Antibody Fv variants against Bacillus subtilis YunG

A phenylalanine at the end of a helix marks this site on YunG, an uncharacterized protein from Bacillus subtilis, and both chains of the starting antibody Fv rest against it. All structures and outcomes here are computed predictions, with no measured affinity behind them.

Target: MEHVKYILKQSWSRHSSSKWTEECPSCGQCGVTALVIQDHFGGTIFKTRVDESWHFYNSINGVVYDFTSEQFQAPIEYQHIPSSREEAFLDTNEEQYQHLREAFSRHMNSISEET

Starting design: VH: QVQLVQSGAEVKKPGASVKVSCKAFGYTFTSFLIHWVRQAPGQGLEWVGWINPMVGYTNYAQKFQGRVTMTRDTSISTAYMELSRLRSDDTAVYYCARSEIFQSALDIWGQGTMVTVSS VL: DIQMTQSPSSVSASVGDRVTIACRASESVYNELNWYQQRPGKAPQLLIYAASSLQSGVPSRFSGSGSGTDFTLTINSLQPEDFATYYCQQSWSFRLTFGGGTKLEIK

Co-folded model of the target and the binder:
């Protein structure tokens, strides 16, 4: 879990969401992150309502993971509503998705010489 | 019981390929990673790579990129490692082992498969 | 890749002794450090995961400590069945690496 969060933090950029900042690297990343995590680890995509929007996250081996929860100032309510890749993709686009997928795979396969 | 059972010993000539199998028992095969680790005679452990059986995603050690292919057949709970263009320093015992997806401690190991490469 | 260095490469000790084995990572692996025991002719077996967590069924005389780059495996009261080779392994990177091993010989 913490290792995946570390890799995600290295992989998120304004190329995976226009809301990215150094102070909030996970901002705007929930849909694209849910897709990329499912690509590498499988499982299903859940959604929950946050204000007027859907928030996407993952269920893997029956365990719930919200890798973009740090974008929120306060704890949110998790309704565990089943969702899909199609719904999560509406929250992103092909360019952002391909960018994060490639960056995440690169950092997962990263060679030890990191700064 | 939770266990991994590997295919039998192989004797190969340089330049050939070998495919080792690893069948899982007693647990949900697609819920864990399968790693391959080898050990040359009298030497230490060397990680070859892993596969996620749920999705087929693989990660290989750099040394083996281009020569190793890891696959699985989820209908028979079996993982495979194929190593091509064999040379004598590929002689080793090849182990499969499982881990949790997000914690790669290898908690269950197969019995090992001896692969001997000799002219 | 993250290099793992074990020391010593071998050690001789008597039943009842306390033995320590060191493992150093070339960069921080946080607590993602695992220890294995391999008896001659057998597959390795997991002893300790996450630096200090004892695997189910492993005797309490085994313990692990450390974080970051420096880790230690301790056997507090050496038993005859502890004659084996011990390996550390990092799993912080998804590309796993092992230490070179420490052979423990019982006098």
């Amino acid at each position: 879990m913490e290792h995946v969060k570390y890799i995600l933090k290295q992989s998120w950029s304004r190329h995976s969401s226009s809301k990215w900042t150094e102070e909030c690297p996970s901002c705007g990343q929930c849909g694209v992150t849910a897709l990329v995590i499912q690509d590498h680890f499988g499982g299903t995509i859940f959604k929950t309502r946050v204000d007027e929007s859907w928030h996407f996250y993952n269920s893997i081996n029956g365990v719930v993971y919200d890798f973009t929860s740090e974008q929120f100032q306060a704890p949110i309510e998790y309704q565990h509503i089943p969702s899909s890749r199609e719904e999560a993709f509406l929250d992103t686009n092909e360019e952002q998705y391909q960018h994060l997928r490639e960056a995440f795979s690169r950092h997962m396969n990263s060679i030890s010489e990191e700064t | 019981q939770v266990q991994l059972v590997q295919s039998g010993a192989e004797v190969k000539k340089p330049g050939a390929s070998v495919k080792v199998s690893c069948k899982a028992f007693g647990y949900t095969f697609t819920s864990f990673l399968i790693h391959w680790v080898r050990q040359a005679p009298g030497q230490g452990l060397e990680w070859v790579g892993w596969i996620n059986p749920m999705v087929g995603y693989t990660n290989y050690a750099q040394k083996f990129q281009g020569r190793v292919t890891m696959t699985r057949d989820t209908s028979i709970s079996t993982a495979y490692m194929e190593l091509s263009r064999l040379r004598s320093d590929d002689t080793a015992v090849y182990y499969c082992a499982r881990s949790e997806i997000f914690q790669s401690a290898l908690d269950i190991w197969g019995q090992g498969t001896m692969v001997t490469v000799s002219s | 890749d993250i290099q793992m260095t074990q020391s010593p490469s071998s050690v001789s000790a008597s039943v009842g002794d306390r033995v320590t084995i060191a493992c150093r990572a070339s960069e921080s692996v946080y607590n993602e450090l695992n220890w294995y025991q391999q008896r001659p002719g057998k597959a390795p077996q997991l002893l300790i995961y996450a630096a200090s967590s004892l695997q189910s069924g492993v005797p309490s005389r085994f313990s692990g400590s450390g974080s970051g780059t420096d880790f230690t495996l301790t056997i507090n009261s050496l038993q005859p069945e502890d004659f084996a080779t011990y390996y550390c392994q990092q799993s912080w990177s998804f590309r796993l690496t092992f230490g070179g091993g420490t052979k423990l010989e019982i006098k």

Numbering is sequential along each chain and follows no antibody scheme. Binder residues carry VH or VL, and unprefixed residues belong to the target.

That phenylalanine, Phe41, meets VH Ile101, VH Phe102 and VL Phe94. CDR-L3 also lies along the helix bearing His3, Tyr6 and Ile7, while CDR-H2 reaches His40, Met108 and Asn109. Each trial mutates the incumbent, the best design so far, and is compared with it.

Trial 1. VL W92F/S93P is predicted to be advantageous and becomes the incumbent. VL Ser93 only grazes the target, whereas proline packs against His3, Tyr6 and Ile7 and takes over the backbone hydrogen bond to His3 from its neighbour. VL Phe92 still covers His3 and Tyr6. Proline's rigid, nonpolar ring plausibly suits this helix face, though the two mutations are not separated.

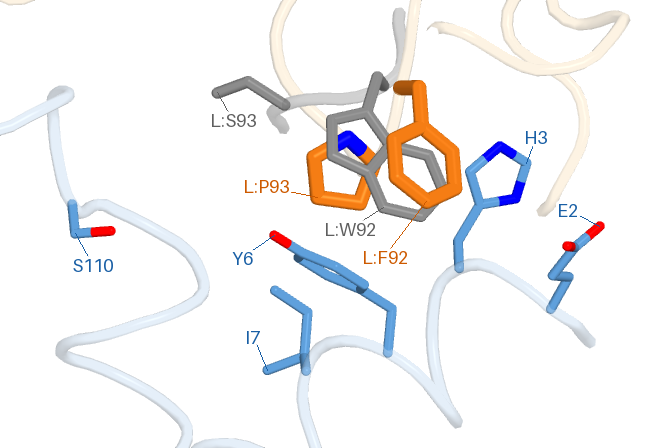
VL W92F/S93P near His3, Tyr6 and Ile7, with old side chains gray, new ones orange and target residues blue. The close-ups each come from a single predicted structure, whose polar contacts are dashed; the discussion ignores those that don't recur across predictions.

Trial 2. VH F102S with VL F92R/R95P is predicted to be severely damaging. The complex can no longer be modelled reliably. In the incumbent, VH Phe102 sits against Val4, Phe41, Ile60 and Tyr65, a hydrophobic patch that serine is probably too small and polar to cover. The VL mutations may add to the loss.

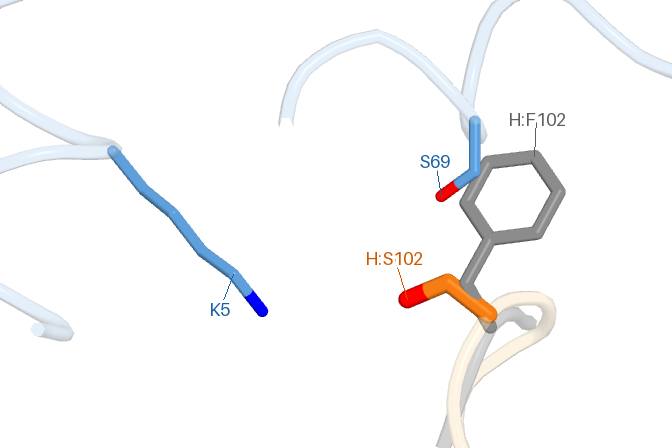
VH F102S with Lys5 and Ser69, the old binder overlaid on the new pose.

Trial 3. VH S31N with VL R95T is predicted to be tolerated, an essentially neutral change that is not kept. VH Asn31 retains the backbone hydrogen bond to Asn61 and adds packing there. VL Thr95 loses arginine's bond to the Asn109 backbone, and VH Tyr57 loses its bond to Ser105. These effects may be small or may cancel.

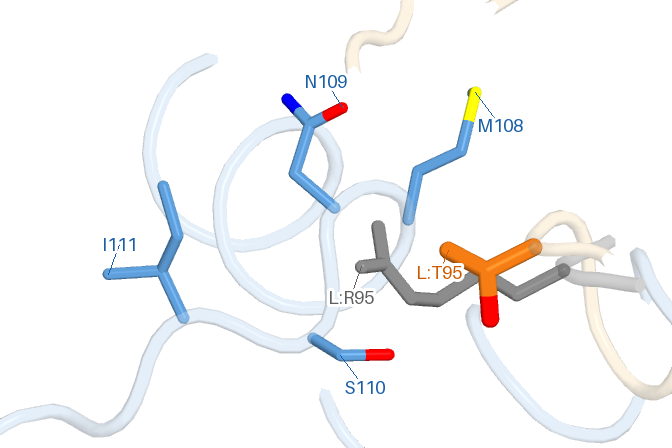
VL R95T beside Met108, Asn109 and Ser110.

Trial 4. For VH Y57K/F102I with VL F92V, the prediction is severe damage. No dependable binding geometry emerges. Three aromatic rings disappear together, including that of VH Tyr57, which otherwise lies against His40 and Met108. Isoleucine and valine remain hydrophobic but may lack the necessary breadth, although no single mutation can be blamed.

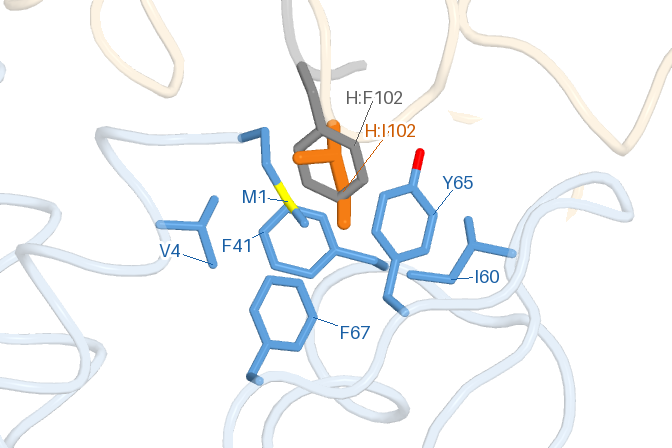
VH F102I among Val4, Phe41, Ile60 and Tyr65.

Trial 5. VH V55T/N59H is predicted to be strongly damaging. VH Thr55 gains a hydrogen bond to the His40 backbone and contact with Phe41, while VH His59 keeps the bond to the Met108 backbone and adds one to Asn109. VH Tyr57, however, loses its bonds to Ser105 and Asn109. With so much gained, the contacts do not explain the size of the drop.

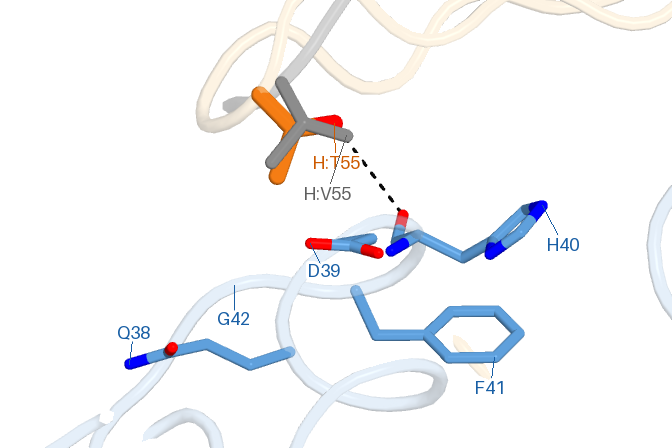
VH V55T alongside Asp39, His40 and Phe41.

Trial 6. Combining VH Y57E/F102K with VL P93F is predicted to be highly damaging. The binder's placement becomes uncertain. Charges replace two rings that contact largely nonpolar surface, and burying them would probably be costly. The bulk of VL Phe93 may also fit poorly where proline meets the helix.

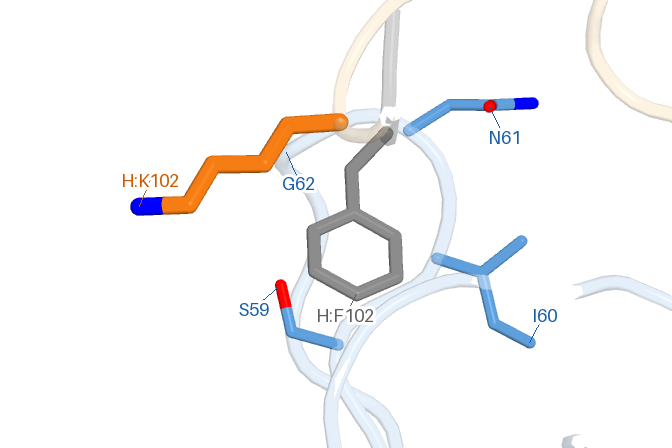
VH F102K with Ile60 and Asn61, the old binder overlaid on the new pose.

Trial 7. VH M54E/Y57A with VL F94Y is predicted to be damaging. VH Glu54 gains a hydrogen bond to the Gly43 backbone, and VL Tyr94 keeps the ring contacts while bonding to His3. But VH Ala57 hardly reaches the target, and VH Trp50 and VH Asn59 both let go of Met108. The thinner cover there may outweigh the new bonds.

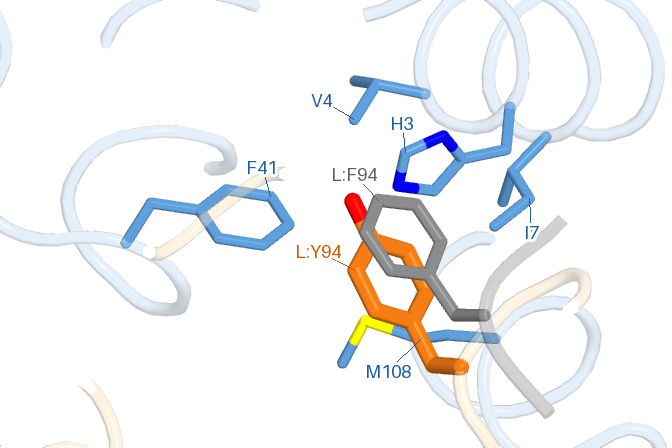
VL F94Y among His3, Val4, Ile7, Phe41 and Met108.

Trial 8. On its own, VL P93L is predicted to be damaging. Leucine makes the same contacts as proline with His3, Tyr6 and Ile7, yet VL Phe92 loses Tyr6 and VH Asn59 stops packing against Asn109. This suggests that proline helps by shaping the loop as well as by supplying nonpolar surface.

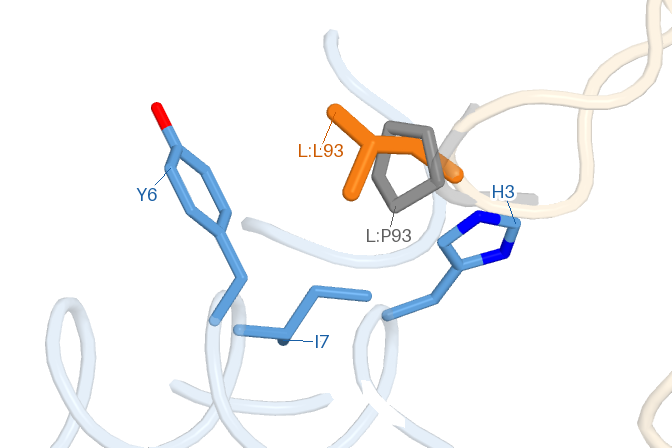
VL P93L beside His3, Tyr6 and Ile7.

Trial 9. Heavy damage is predicted for VH M54N/V55T with VL P93L. The modelled arrangement is too uncertain to interpret. The original VH side chains only skim the region around Phe41 and Gly42. Since VL P93L alone costs less, the polar VH replacements probably contribute, and VH V55T is notably shared with trial 5.

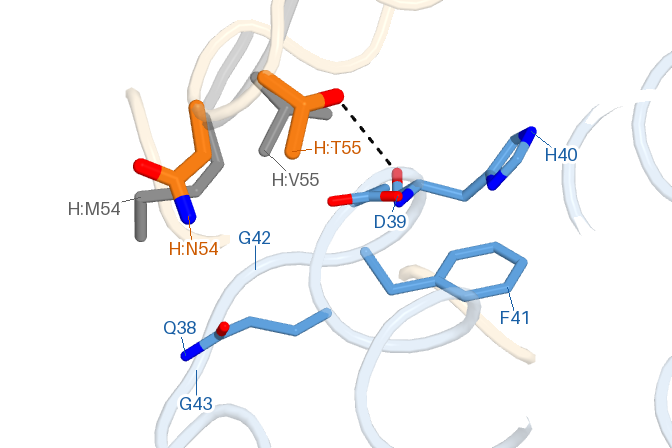
VH M54N/V55T near His40, Phe41, Gly42 and Gly43.

Trial 10. VL F94T/R95I is predicted to be severely damaging. It yields no trustworthy complex. In the incumbent, VL Phe94 bridges His3, Val4, Ile7, Phe41 and Met108, a span threonine is unlikely to match. Because trial 3 tolerates a replacement of VL Arg95, the missing ring is the likelier cause.

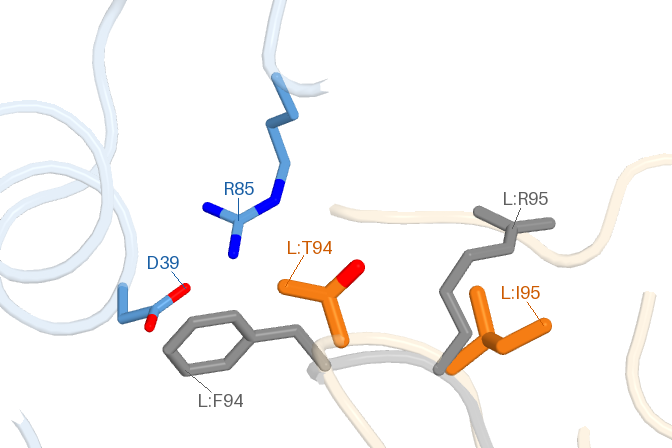
VL F94T/R95I with Asp39 and Arg85, the old binder overlaid on the new pose.

Trial 11. Pairing VH Y57F with VL P93S is predicted to be strongly damaging. VH Phe57 still contacts His40 and Met108 but has no hydroxyl to bond with Ser105 and Asn109. VL Ser93 leaves the His3 helix, and other CDR-H2 contacts with His40 and Met108 lapse. Either mutation could be shifting the interface.

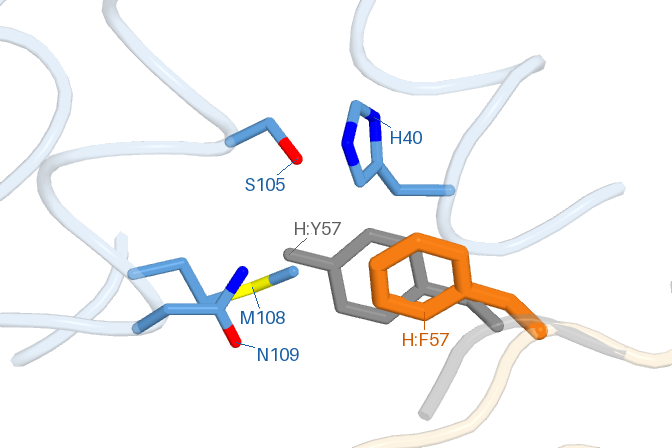
VH Y57F among His40, Ser105, Met108 and Asn109.

Trial 12. VH S31N/M54N with VL F92W is predicted to be advantageous, displacing the incumbent from trial 1. VH Asn31 adds packing against Asn61, while VH Asn54 stays at the fringe. The restored VL Trp92 reaches Glu2 as well as His3 and Tyr6. Its broader ring may help, but the credit belongs to the set.

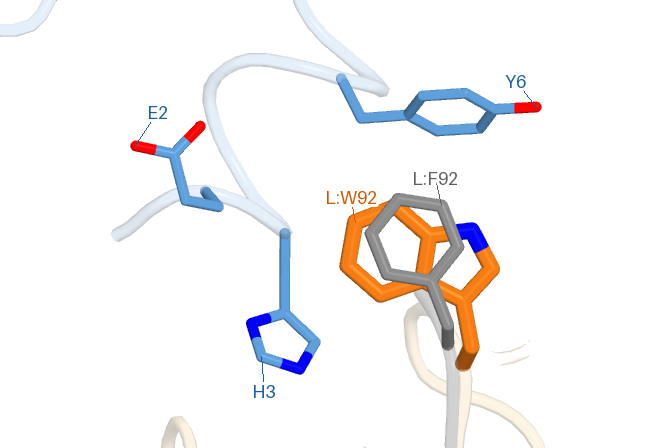
VL F92W beside Glu2, His3 and Tyr6.

Trial 13. VH I101Y is predicted to be slightly advantageous and is carried forward. Isoleucine packs only against Phe41, whereas tyrosine extends to Ile60 and Asn61. Next door, VH Phe102 gains a backbone hydrogen bond to His3. The longer aromatic side chain seems to cover more of the hydrophobic patch and its polar rim.

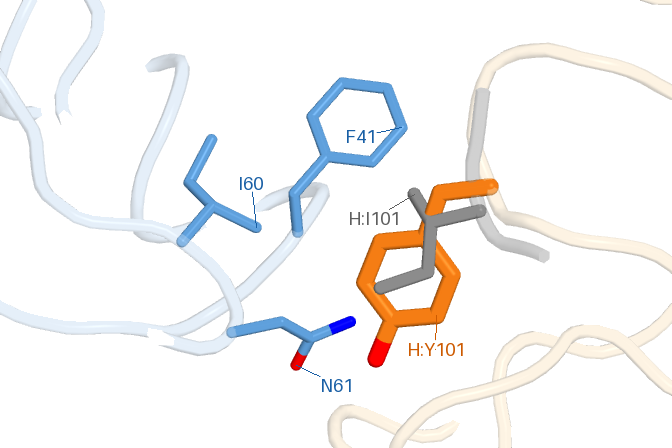
VH I101Y beside Phe41, Ile60 and Asn61.

Trial 14. VH F102S with VL R95P is predicted to be highly damaging. As in trial 2, the binder cannot be placed with confidence, even though the ring at VL position 92 now remains. Uncovering Val4, Phe41, Ile60 and Tyr65 is a plausible cause, though VL Pro95 could also distort CDR-L3.

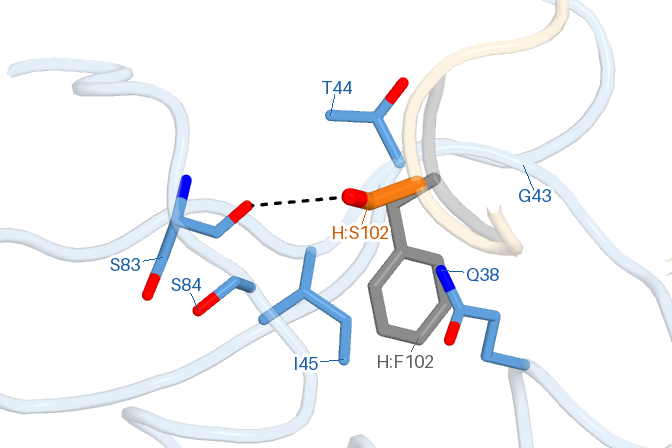
VH F102S with Gln38, Thr44 and Ile45, the old binder overlaid on the new pose.

Trial 15. The single mutation VH Y101S is predicted to be severely damaging. Without the tyrosine against Phe41, Ile60 and Asn61, no convincing complex is found. Both isoleucine and tyrosine support a modelled interface, so this position appears to need nonpolar bulk that serine cannot supply.

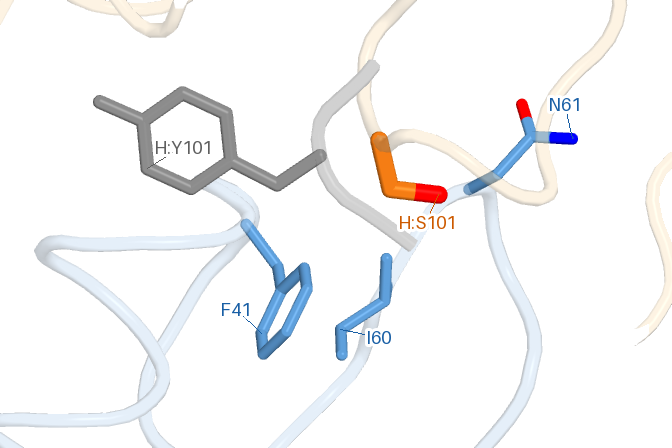
VH Y101S with Phe41, Ile60 and Asn61.

The best design is the incumbent from trial 13, predicted to be far better than the start. It carries VH S31N/M54N/I101Y and VL S93P.

Final design: VH: QVQLVQSGAEVKKPGASVKVSCKAFGYTFTNFLIHWVRQAPGQGLEWVGWINPNVGYTNYAQKFQGRVTMTRDTSISTAYMELSRLRSDDTAVYYCARSEYFQSALDIWGQGTMVTVSS VL: DIQMTQSPSSVSASVGDRVTIACRASESVYNELNWYQQRPGKAPQLLIYAASSLQSGVPSRFSGSGSGTDFTLTINSLQPEDFATYYCQQSWPFRLTFGGGTKLEIK

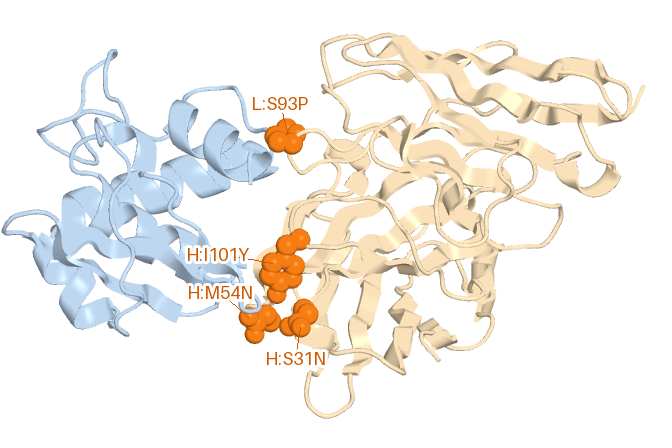
The whole final complex, with YunG pale blue, the binder pale orange, and the side chains of VH S31N/M54N/I101Y and VL S93P as orange spheres.

The predictions favor a binder that surrounds Phe41 with aromatic rings: VH Tyr101 reaching toward Ile60 and Asn61, VH Phe102 toward Val4 and Tyr65, and VL Phe94 toward Ile7 and Met108. Of these positions, only VH 101 is tested alone. Along the His3 helix, they favor proline at VL 93 beside an aromatic residue at VL 92. Around His40 and Met108, they favor retaining VH Trp50, VH Val55, VH Tyr57 and VH Asn59, while asparagine suits the edge positions VH 31 and VH 54.

The changes to avoid are small or charged replacements for the central rings, leucine or serine in place of VL Pro93, and extra hydrogen bonds that come at the expense of existing CDR-H2 contacts.